# Fitting an antibody to ribosomal protein uL23

How can a binder cover oily side chains while accommodating the charges beside them? That is the problem posed by this site on uL23, a protein of the bacterial large ribosomal subunit, where aromatic and aliphatic residues lie among arginines and glutamates.

The target sequence is: MRGTLVLLRPVITERSMTETGSGRYTFEVIKDATKQEIAAAVAEAFKVDVVDVNTMTVRGKERRLGRRIGRRPDWKKAIVTIAEGQKIERYFVEGV

The starting antibody Fv is: VH: QVQLVQSGAEVKKPGASVKVSCKASGYTSTFYGDVWVRQAPGQGLEWMGDLKPKNGKTFYSENFKGRVTMTRDTSTSTVYMELSSLRSEDTAVYYCARLDLEERAFSHWGQGTLVTVSS VL: DIQMTQSPSSLSASVGDRVTITCQASQDVLKLLSWYQQKPGKAPKLLIYYADTLEDGVPSRFSGSGSGQDYTLTISSLQPEDFATYYCLQTLSPPPTFGQGTKLEIK

Predicted structure:
Amino acid sequence: MRGTLVLLRPVITERSMTETGSGRYTFEVIKDATKQEIAAAVAEAFKVDVVDVNTMTVRGKERRLGRRIGRRPDWKKAIVTIAEGQKIERYFVEGV
Amino acid sequence: QVQLVQSGAEVKKPGASVKVSCKASGYTSTFYGDVWVRQAPGQGLEWMGDLKPKNGKTFYSENFKGRVTMTRDTSTSTVYMELSSLRSEDTAVYYCARLDLEERAFSHWGQGTLVTVSS
Amino acid sequence: DIQMTQSPSSLSASVGDRVTITCQASQDVLKLLSWYQQKPGKAPKLLIYYADTLEDGVPSRFSGSGSGQDYTLTISSLQPEDFATYYCLQTLSPPPTFGQGTKLEIK
């Protein structure tokens, strides 16, 4: 499929940063990305061994559009587990 | 509301050191970093380093080659940036800012501290 | 280090104009890019984070877009208070790096 283009951005929250201590890294991915594509993309982009991928749909955030309330589109989140003893250096904020 | 209030302007001679303070009030989350950015007159913004309060880790710009030290007093919610061996090119406005770790952006800024280095 | 190049360095525009400022990264920054506004004598102010997410309290005439290496800030209808210098910042890879700035002058 689309190689590393399926990875849109890292998803960085207090929870997701805590999870990096357990080898779990969170990304926004394109909506039609498969778990196999996500695993391959992360392995290639960051030179790590991916052992698991979990995906979920996240409801888009409400926002103001002038005097009206609108919503951003829903998006797909992936939690990627890498092999024990590895870490992603370019996800540069370690341990919170 | 988070507010960052910095110490006042300083005039220093070459070779001296300066220590600028930045006191935070308001927000109580620990998921942030304390950042220092400087701006020479008429110039752009230059990142100097950051300090993560939760784990105490620091990261400094190599442009300063160990002349910068950042410390934190958690009891007063105050961070300090010390720049040693001052040179005339260190004349700048020094800003503290808060790196919001979720946004990965500098969400709040102090008012700035002018440091003038002259002989 | 990731280099951030802004274009243009300066521009003049009239109230009501649509203004676009670009920021190009030397590497993919995975949308970890933010935009700041700085008025003379003031600290910078965060406008947009994650390339396209508007900070609370920022007027909706500001918008951001882009991915990979290429990012834009757009002001849809320029107002007199938008006179400022604008900066982009990447925060994917240390060290965080700013663009050199774009000075916007309003006629």

All structures and outcomes here are computed rather than measured, with each substitution's effect inferred from how a model rates the predicted interface. The prefixes H: and L: mark the binder's heavy and light chains, and target residues have no prefix. Numbering is sequential along each chain.

## 1. L:K31R and L:P94R

L:K31 in CDR-L1 rests against R9, while L:P94 in CDR-L3 only grazes F92. Could L:K31R with L:P94R give the binder a tighter hold?

Yes, the predicted hold is far tighter, and both substitutions carry forward. L:R31 still meets R9, while L:R94 lies against Y91 and forms a salt bridge with E94. The pose shifts, and H:K57 gives up its own bridge to E94. Arginine's long stem and charged tip plausibly suit a ring beside an acid, although this step cannot divide the credit.

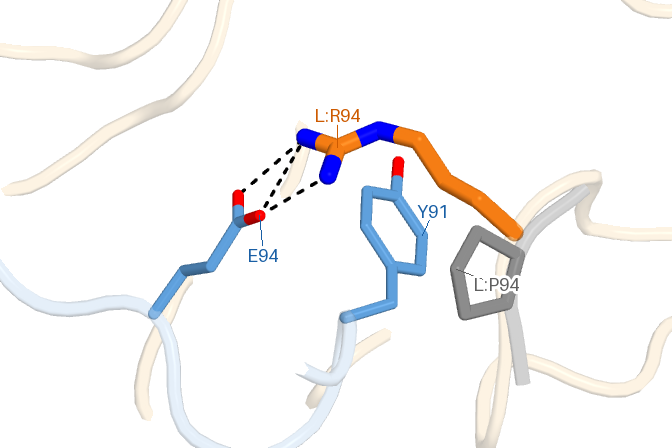
L:P94R near Y91 and E94, with the old binder laid onto the new pose, the old side chain gray, the new one orange and target residues blue. In every panel, a dashed line is a polar contact in that particular model; some don't hold up in repeat predictions, and the text doesn't count them.

## 2. H:K54Y and L:R94V

H:K54 in CDR-H2 touches V96, and L:R94 engages Y91 and E94. Would you agree that H:K54Y with L:R94V improves on the best design so far?

The model disagrees, predicting far worse binding. The pose shifts, H:Y54 meets M17, and L:V94 has no lasting contact. Valine's short reach and lack of charge may contribute, but so may the tyrosine.

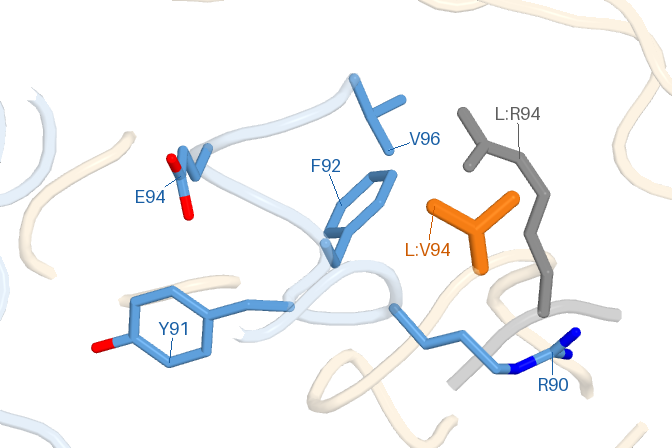
L:R94V with R90, Y91, F92, E94 and V96.

## 3. H:V35P and L:L92F

H:V35 in CDR-H1 brushes Y91. L:L92 in CDR-L3 touches the target's F92 and shares a backbone hydrogen bond with it. Is the effect of H:V35P with L:L92F on affinity positive, negative or null?

The predicted effect is positive, and both are kept. H:P35 makes no steady contact, while L:F92 nestles against F46, R90 and F92 and bonds backbone to backbone with Y91 and F92. The larger ring probably fills this aromatic patch better, though the proline could help indirectly.

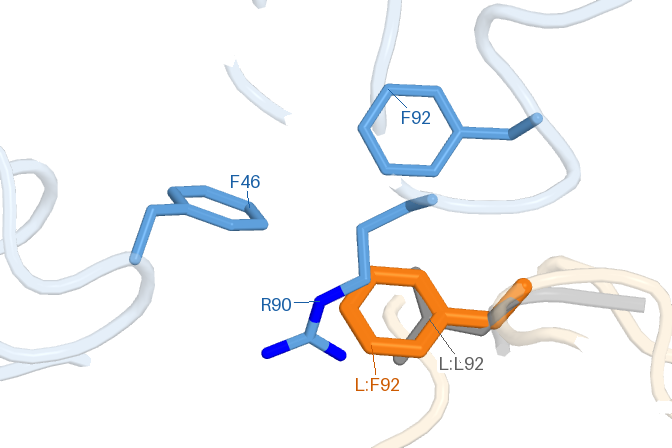
L:L92F with the target's F46, R90 and F92.

## 4. H:K52F and L:P96F

H:K52 in CDR-H2 lies along E94 and G95, forming a salt bridge with E94. L:P96 in CDR-L3 touches Y91. Is binding weaker or stronger with H:K52F and L:P96F?

It is predicted to be far weaker. In a shifted pose, both rings meet V93, H:F52 also touches E94, and H:D50 loses its hydrogen bond and packing with Y91. One or both rings may disturb the fit around that tyrosine.

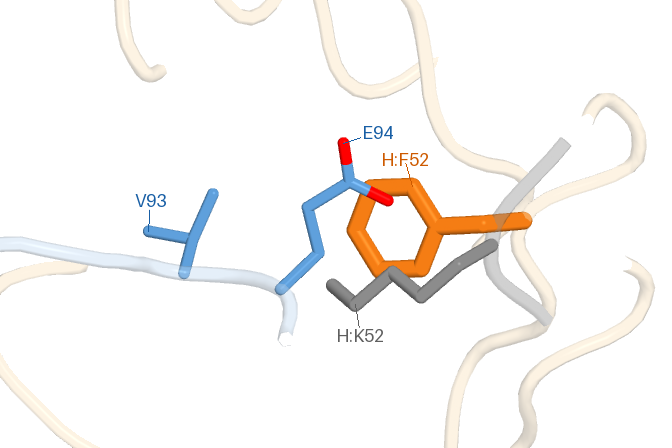
H:K52F near V93 and E94, with the old binder laid onto the new pose.

## 5. L:T91A and L:F92V

In CDR-L3, L:T91 contacts Y91, and L:F92 spans F46, R90 and F92. Could L:T91A with L:F92V tighten the hold?

No, the modelled hold is looser. L:A91 still touches Y91, and L:V92 keeps the backbone bonds but no longer reaches F46 or R90. That lost coverage is a likely cost, though the alanine's share is unknown.

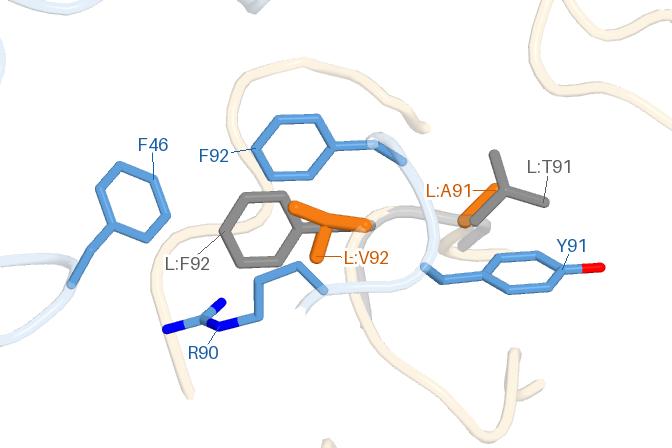
L:F92V and L:T91A with the target's F46, R90, Y91 and F92.

## 6. L:L30I and L:R31Y

In CDR-L1, L:L30 sits against L7 and P10, while L:R31 skims L8 and R9. Do you agree that L:L30I with L:R31Y makes a better binder?

The prediction says it binds far worse. L:I30 trades L7 and P10 for R9, L:Y31 settles against L8 and R9, and L:L32 loses I12. A new salt bridge from L:D52 to R9 apparently cannot repay the lost nonpolar packing.

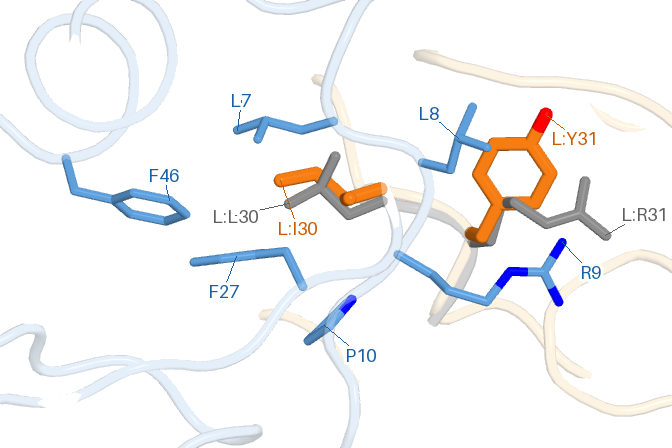
L:L30I and L:R31Y with L7, L8, R9, P10, F27 and F46.

## 7. H:R104M and L:P96F

H:R104 in CDR-H3 presses against I12 and F92 and hydrogen-bonds to the backbone of Y91 and E94. L:P96 touches Y91. Is the effect of H:R104M with L:P96F positive, negative or null?

The computed effect is strongly negative. The pose moves, H:M104 retains only I12, L:F96 finds no stable partner, and H:D50 again loses Y91. Sharing that loss with step 4 casts suspicion on L:P96F, although neither step tests it alone.

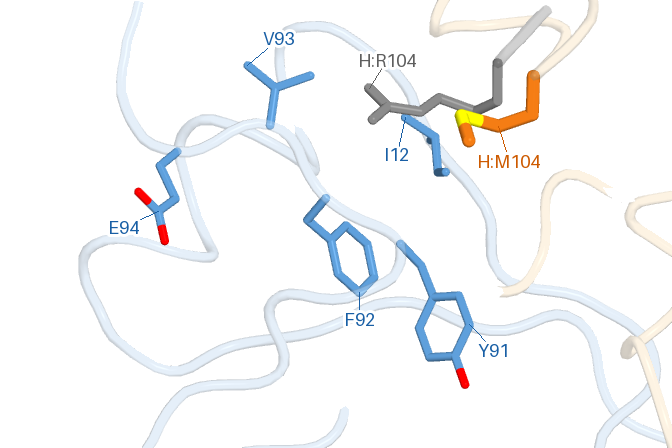
H:R104M with I12, Y91, F92, V93 and E94.

## 8. L:T91S

L:T91 rests against Y91, and L:T91S removes its methyl group while keeping the hydroxyl. Is binding weaker or stronger?

Neither: predicted binding is about the same, and threonine stays. Serine still contacts Y91, and H:N55 gains a hydrogen bond to the V96 backbone. The methyl group seems to contribute little.

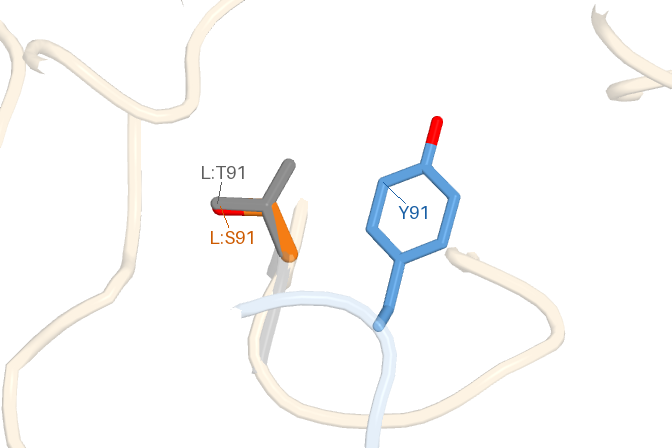
L:T91S beside Y91.

## 9. L:L30W and L:S93I

L:L30 covers L7 and P10, while L:S93 in CDR-L3 scarcely reaches R90 and Y91. Could L:L30W with L:S93I give a firmer grip?

No, the expected grip is far looser. L:W30 adds F46 to the leucine's contacts, and L:I93 only grazes R90 and V93. The binder shifts, separating H:D50 from Y91. Added bulk at either position may win local contact at the expense of the overall fit.

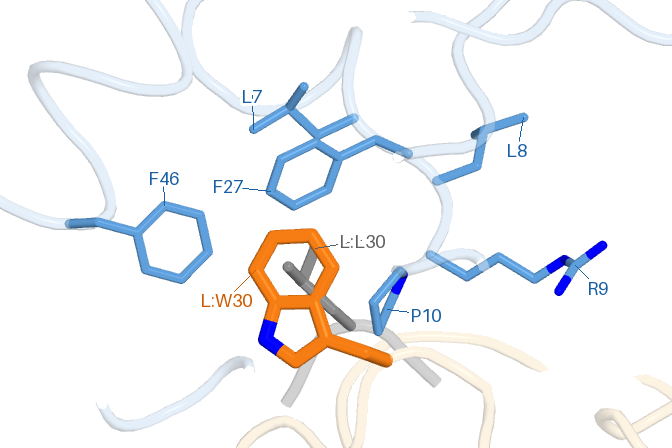
L:L30W with L7, L8, R9, P10, F27 and F46.

## 10. H:R104M and L:R94P

H:R104 contacts I12, F92 and the backbone of Y91 and E94, while L:R94 touches Y91 and pairs with E94. Would you agree that H:R104M with L:R94P beats the best design so far?

The model rates them about equal, so both arginines stay. H:M104 lies against Y91 and F92, L:P94 meets R90 and Y91, and H:K57 regains its salt bridge with E94. Fresh packing and a replacement charge partner may compensate, so neither arginine appears indispensable.

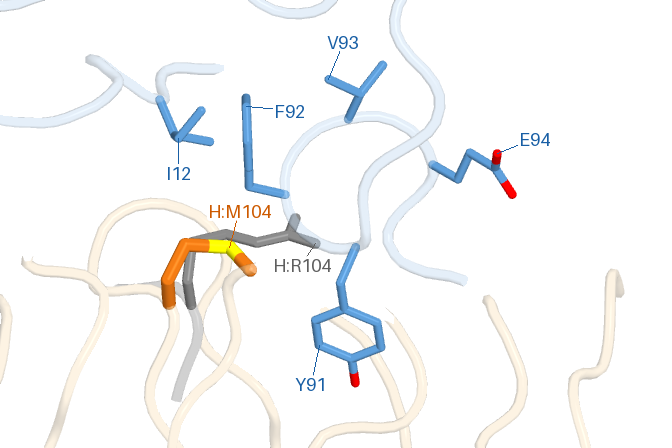
H:R104M with I12, Y91, F92, V93 and E94.

## 11. H:F31L and H:E102D

H:F31 in CDR-H1 covers T13, E14, M17 and V96, and H:E102 in CDR-H3 touches T13. Is the effect of H:F31L with H:E102D positive, negative or null?

The predicted effect is sharply negative. The model cannot place this variant reliably, so no contacts explain the result. Both side chains shrink, which might leave this end of the site poorly covered.

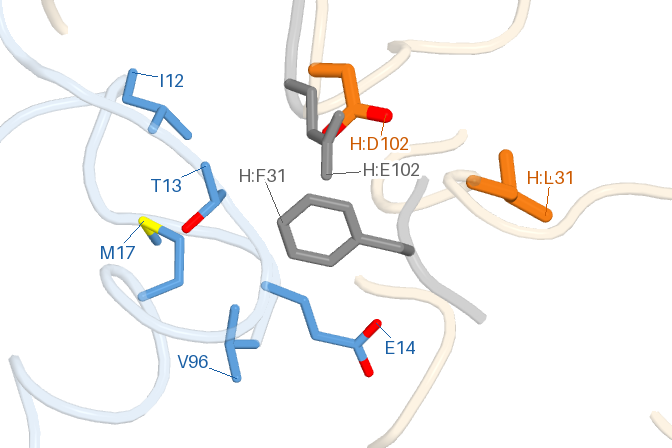
H:F31L and H:E102D near I12, T13, E14, M17 and V96, with the variant laid onto the earlier design's pose.

## 12. L:L32F

L:L32 in CDR-L1 sits among P10, I12 and F92. Does L:L32F make binding weaker or stronger?

Far weaker, according to the prediction. The pose is too uncertain to interpret, but this substitution alone is responsible. A rigid ring may be too large for the space that leucine occupies.

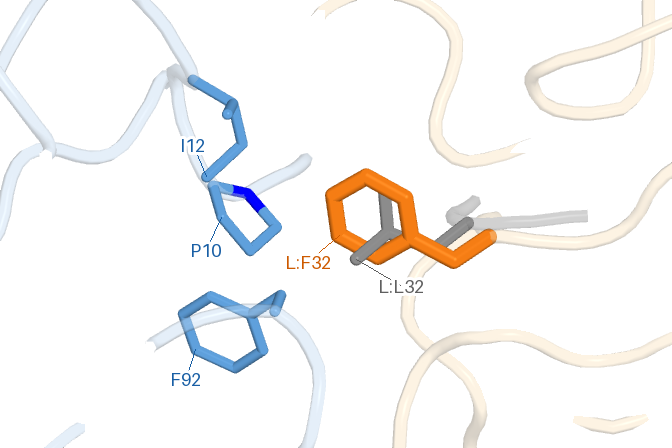
L:L32F with P10, I12 and F92.

## 13. L:R31K

L:R31 makes only glancing contact with L8 and R9. Could restoring lysine through L:R31K tighten the hold?

No, the predicted hold stays similar, and arginine remains. Lysine brushes the same residues, while H:K52 loses its salt bridge to E94 at little apparent cost. This hints that L:P94R matters more in step 1, though the surrounding sequence now differs.

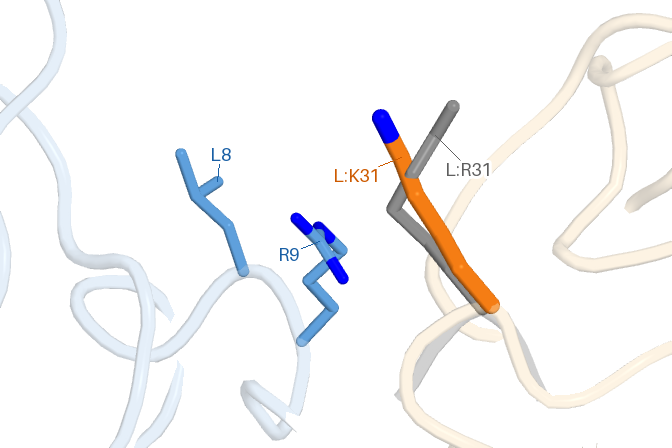
L:R31K beside L8 and R9.

## 14. H:K52F

H:K52 lies against E94 and G95 and pairs with the charge of E94. Do you agree that H:K52F alone makes a better binder?

The model agrees, predicting better binding, and the substitution is kept. H:F52 covers the same residues without the salt bridge, while H:N55 and H:E102 gain hydrogen bonds to the backbones of V96 and E14, respectively. A flat ring may suit the exposed glycine, with L:R94 still serving E94's charge. This also implicates L:P96F, the only other change in step 4, in that step's loss.

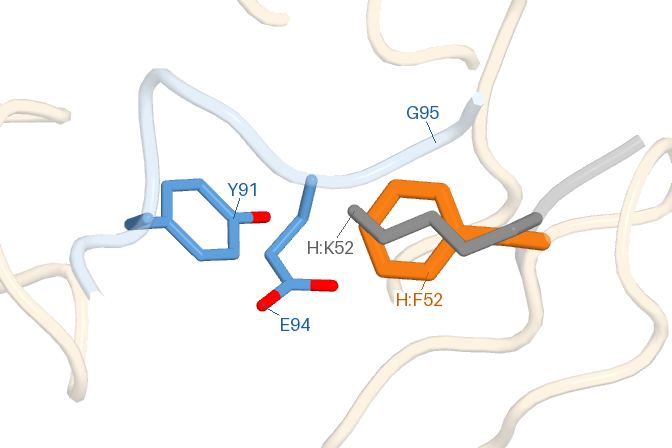
H:K52F with Y91, E94 and G95.

## 15. L:R31K and L:L32A

In the best design so far, L:R31 rests on R9, and L:L32 contacts P10, I12 and F92. Is the effect of L:R31K with L:L32A positive, negative or null?

The modelled effect is negative. L:K31 keeps R9, but L:A32 has no persistent contact, and H:R104 loses I12. Since L:R31K makes little difference in step 13, the likely cause is the gap left by alanine.

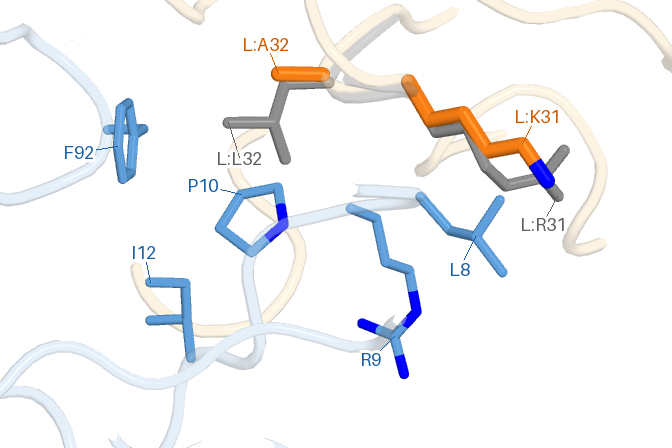
L:R31K and L:L32A with L8, R9, P10, I12 and F92.

## 16. H:R104M and L:P95S

H:R104 touches I12 and F92 and now bonds to the backbone of Y91, F92 and E94. L:P95 in CDR-L3 has no regular target contact. Is binding weaker or stronger with H:R104M and L:P95S?

It is expected to be far weaker. H:M104 keeps the packing but loses the hydrogen bonds, L:S95 stays out of contact, and H:F52 loses E94. Methionine is tolerated in step 10, so its cost may depend on its surroundings, or removing proline may loosen CDR-L3.

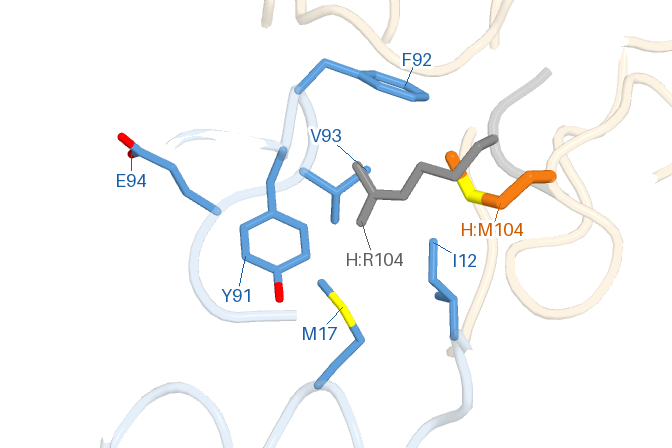
H:R104M with I12, M17, Y91, F92, V93 and E94.

## What this target wants

The best design overall comes from step 14. It carries H:V35P, H:K52F, L:K31R, L:L92F and L:P94R, and is predicted to bind far better than the start, with a confidently modelled interface.

Its sequence is: VH: QVQLVQSGAEVKKPGASVKVSCKASGYTSTFYGDPWVRQAPGQGLEWMGDLFPKNGKTFYSENFKGRVTMTRDTSTSTVYMELSSLRSEDTAVYYCARLDLEERAFSHWGQGTLVTVSS VL: DIQMTQSPSSLSASVGDRVTITCQASQDVLRLLSWYQQKPGKAPKLLIYYADTLEDGVPSRFSGSGSGQDYTLTISSLQPEDFATYYCLQTFSRPPTFGQGTKLEIK

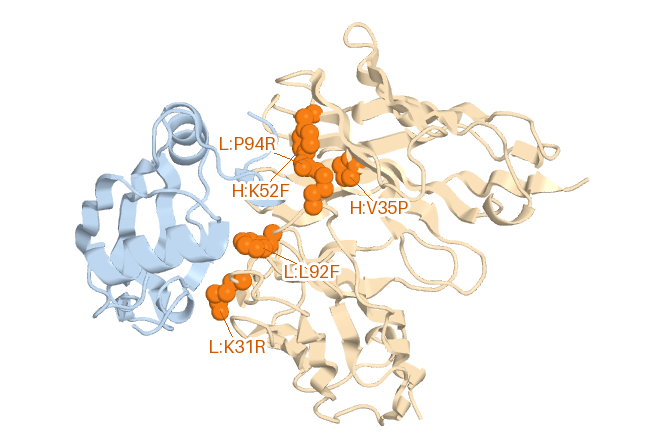
The final complex, with the target pale blue, the binder pale orange and side chains that differ from the start as orange spheres.

The predictions favor enclosing the target's stretch from Y91 to G95. Aromatic L:F92 meets F46 and F92, aromatic H:F52 covers E94 and G95, and H:D50 hydrogen-bonds to Y91, with compact L:P96 and a small hydroxyl side chain at L:91 alongside. They also favor a positive partner for E94, here L:R94, and a long side chain at H:104, where arginine adds bonds to the backbone. Proline and methionine together can stand in for those two arginines.

On the flanks, the predictions favor leucines at L:30 and L:32 around P10, and retaining H:F31 and H:E102 near E14. Either lysine or arginine serves at L:31. They argue against phenylalanine at L:96, against either phenylalanine or alanine at L:32 and, more tentatively, against added bulk that pulls H:D50 away from Y91.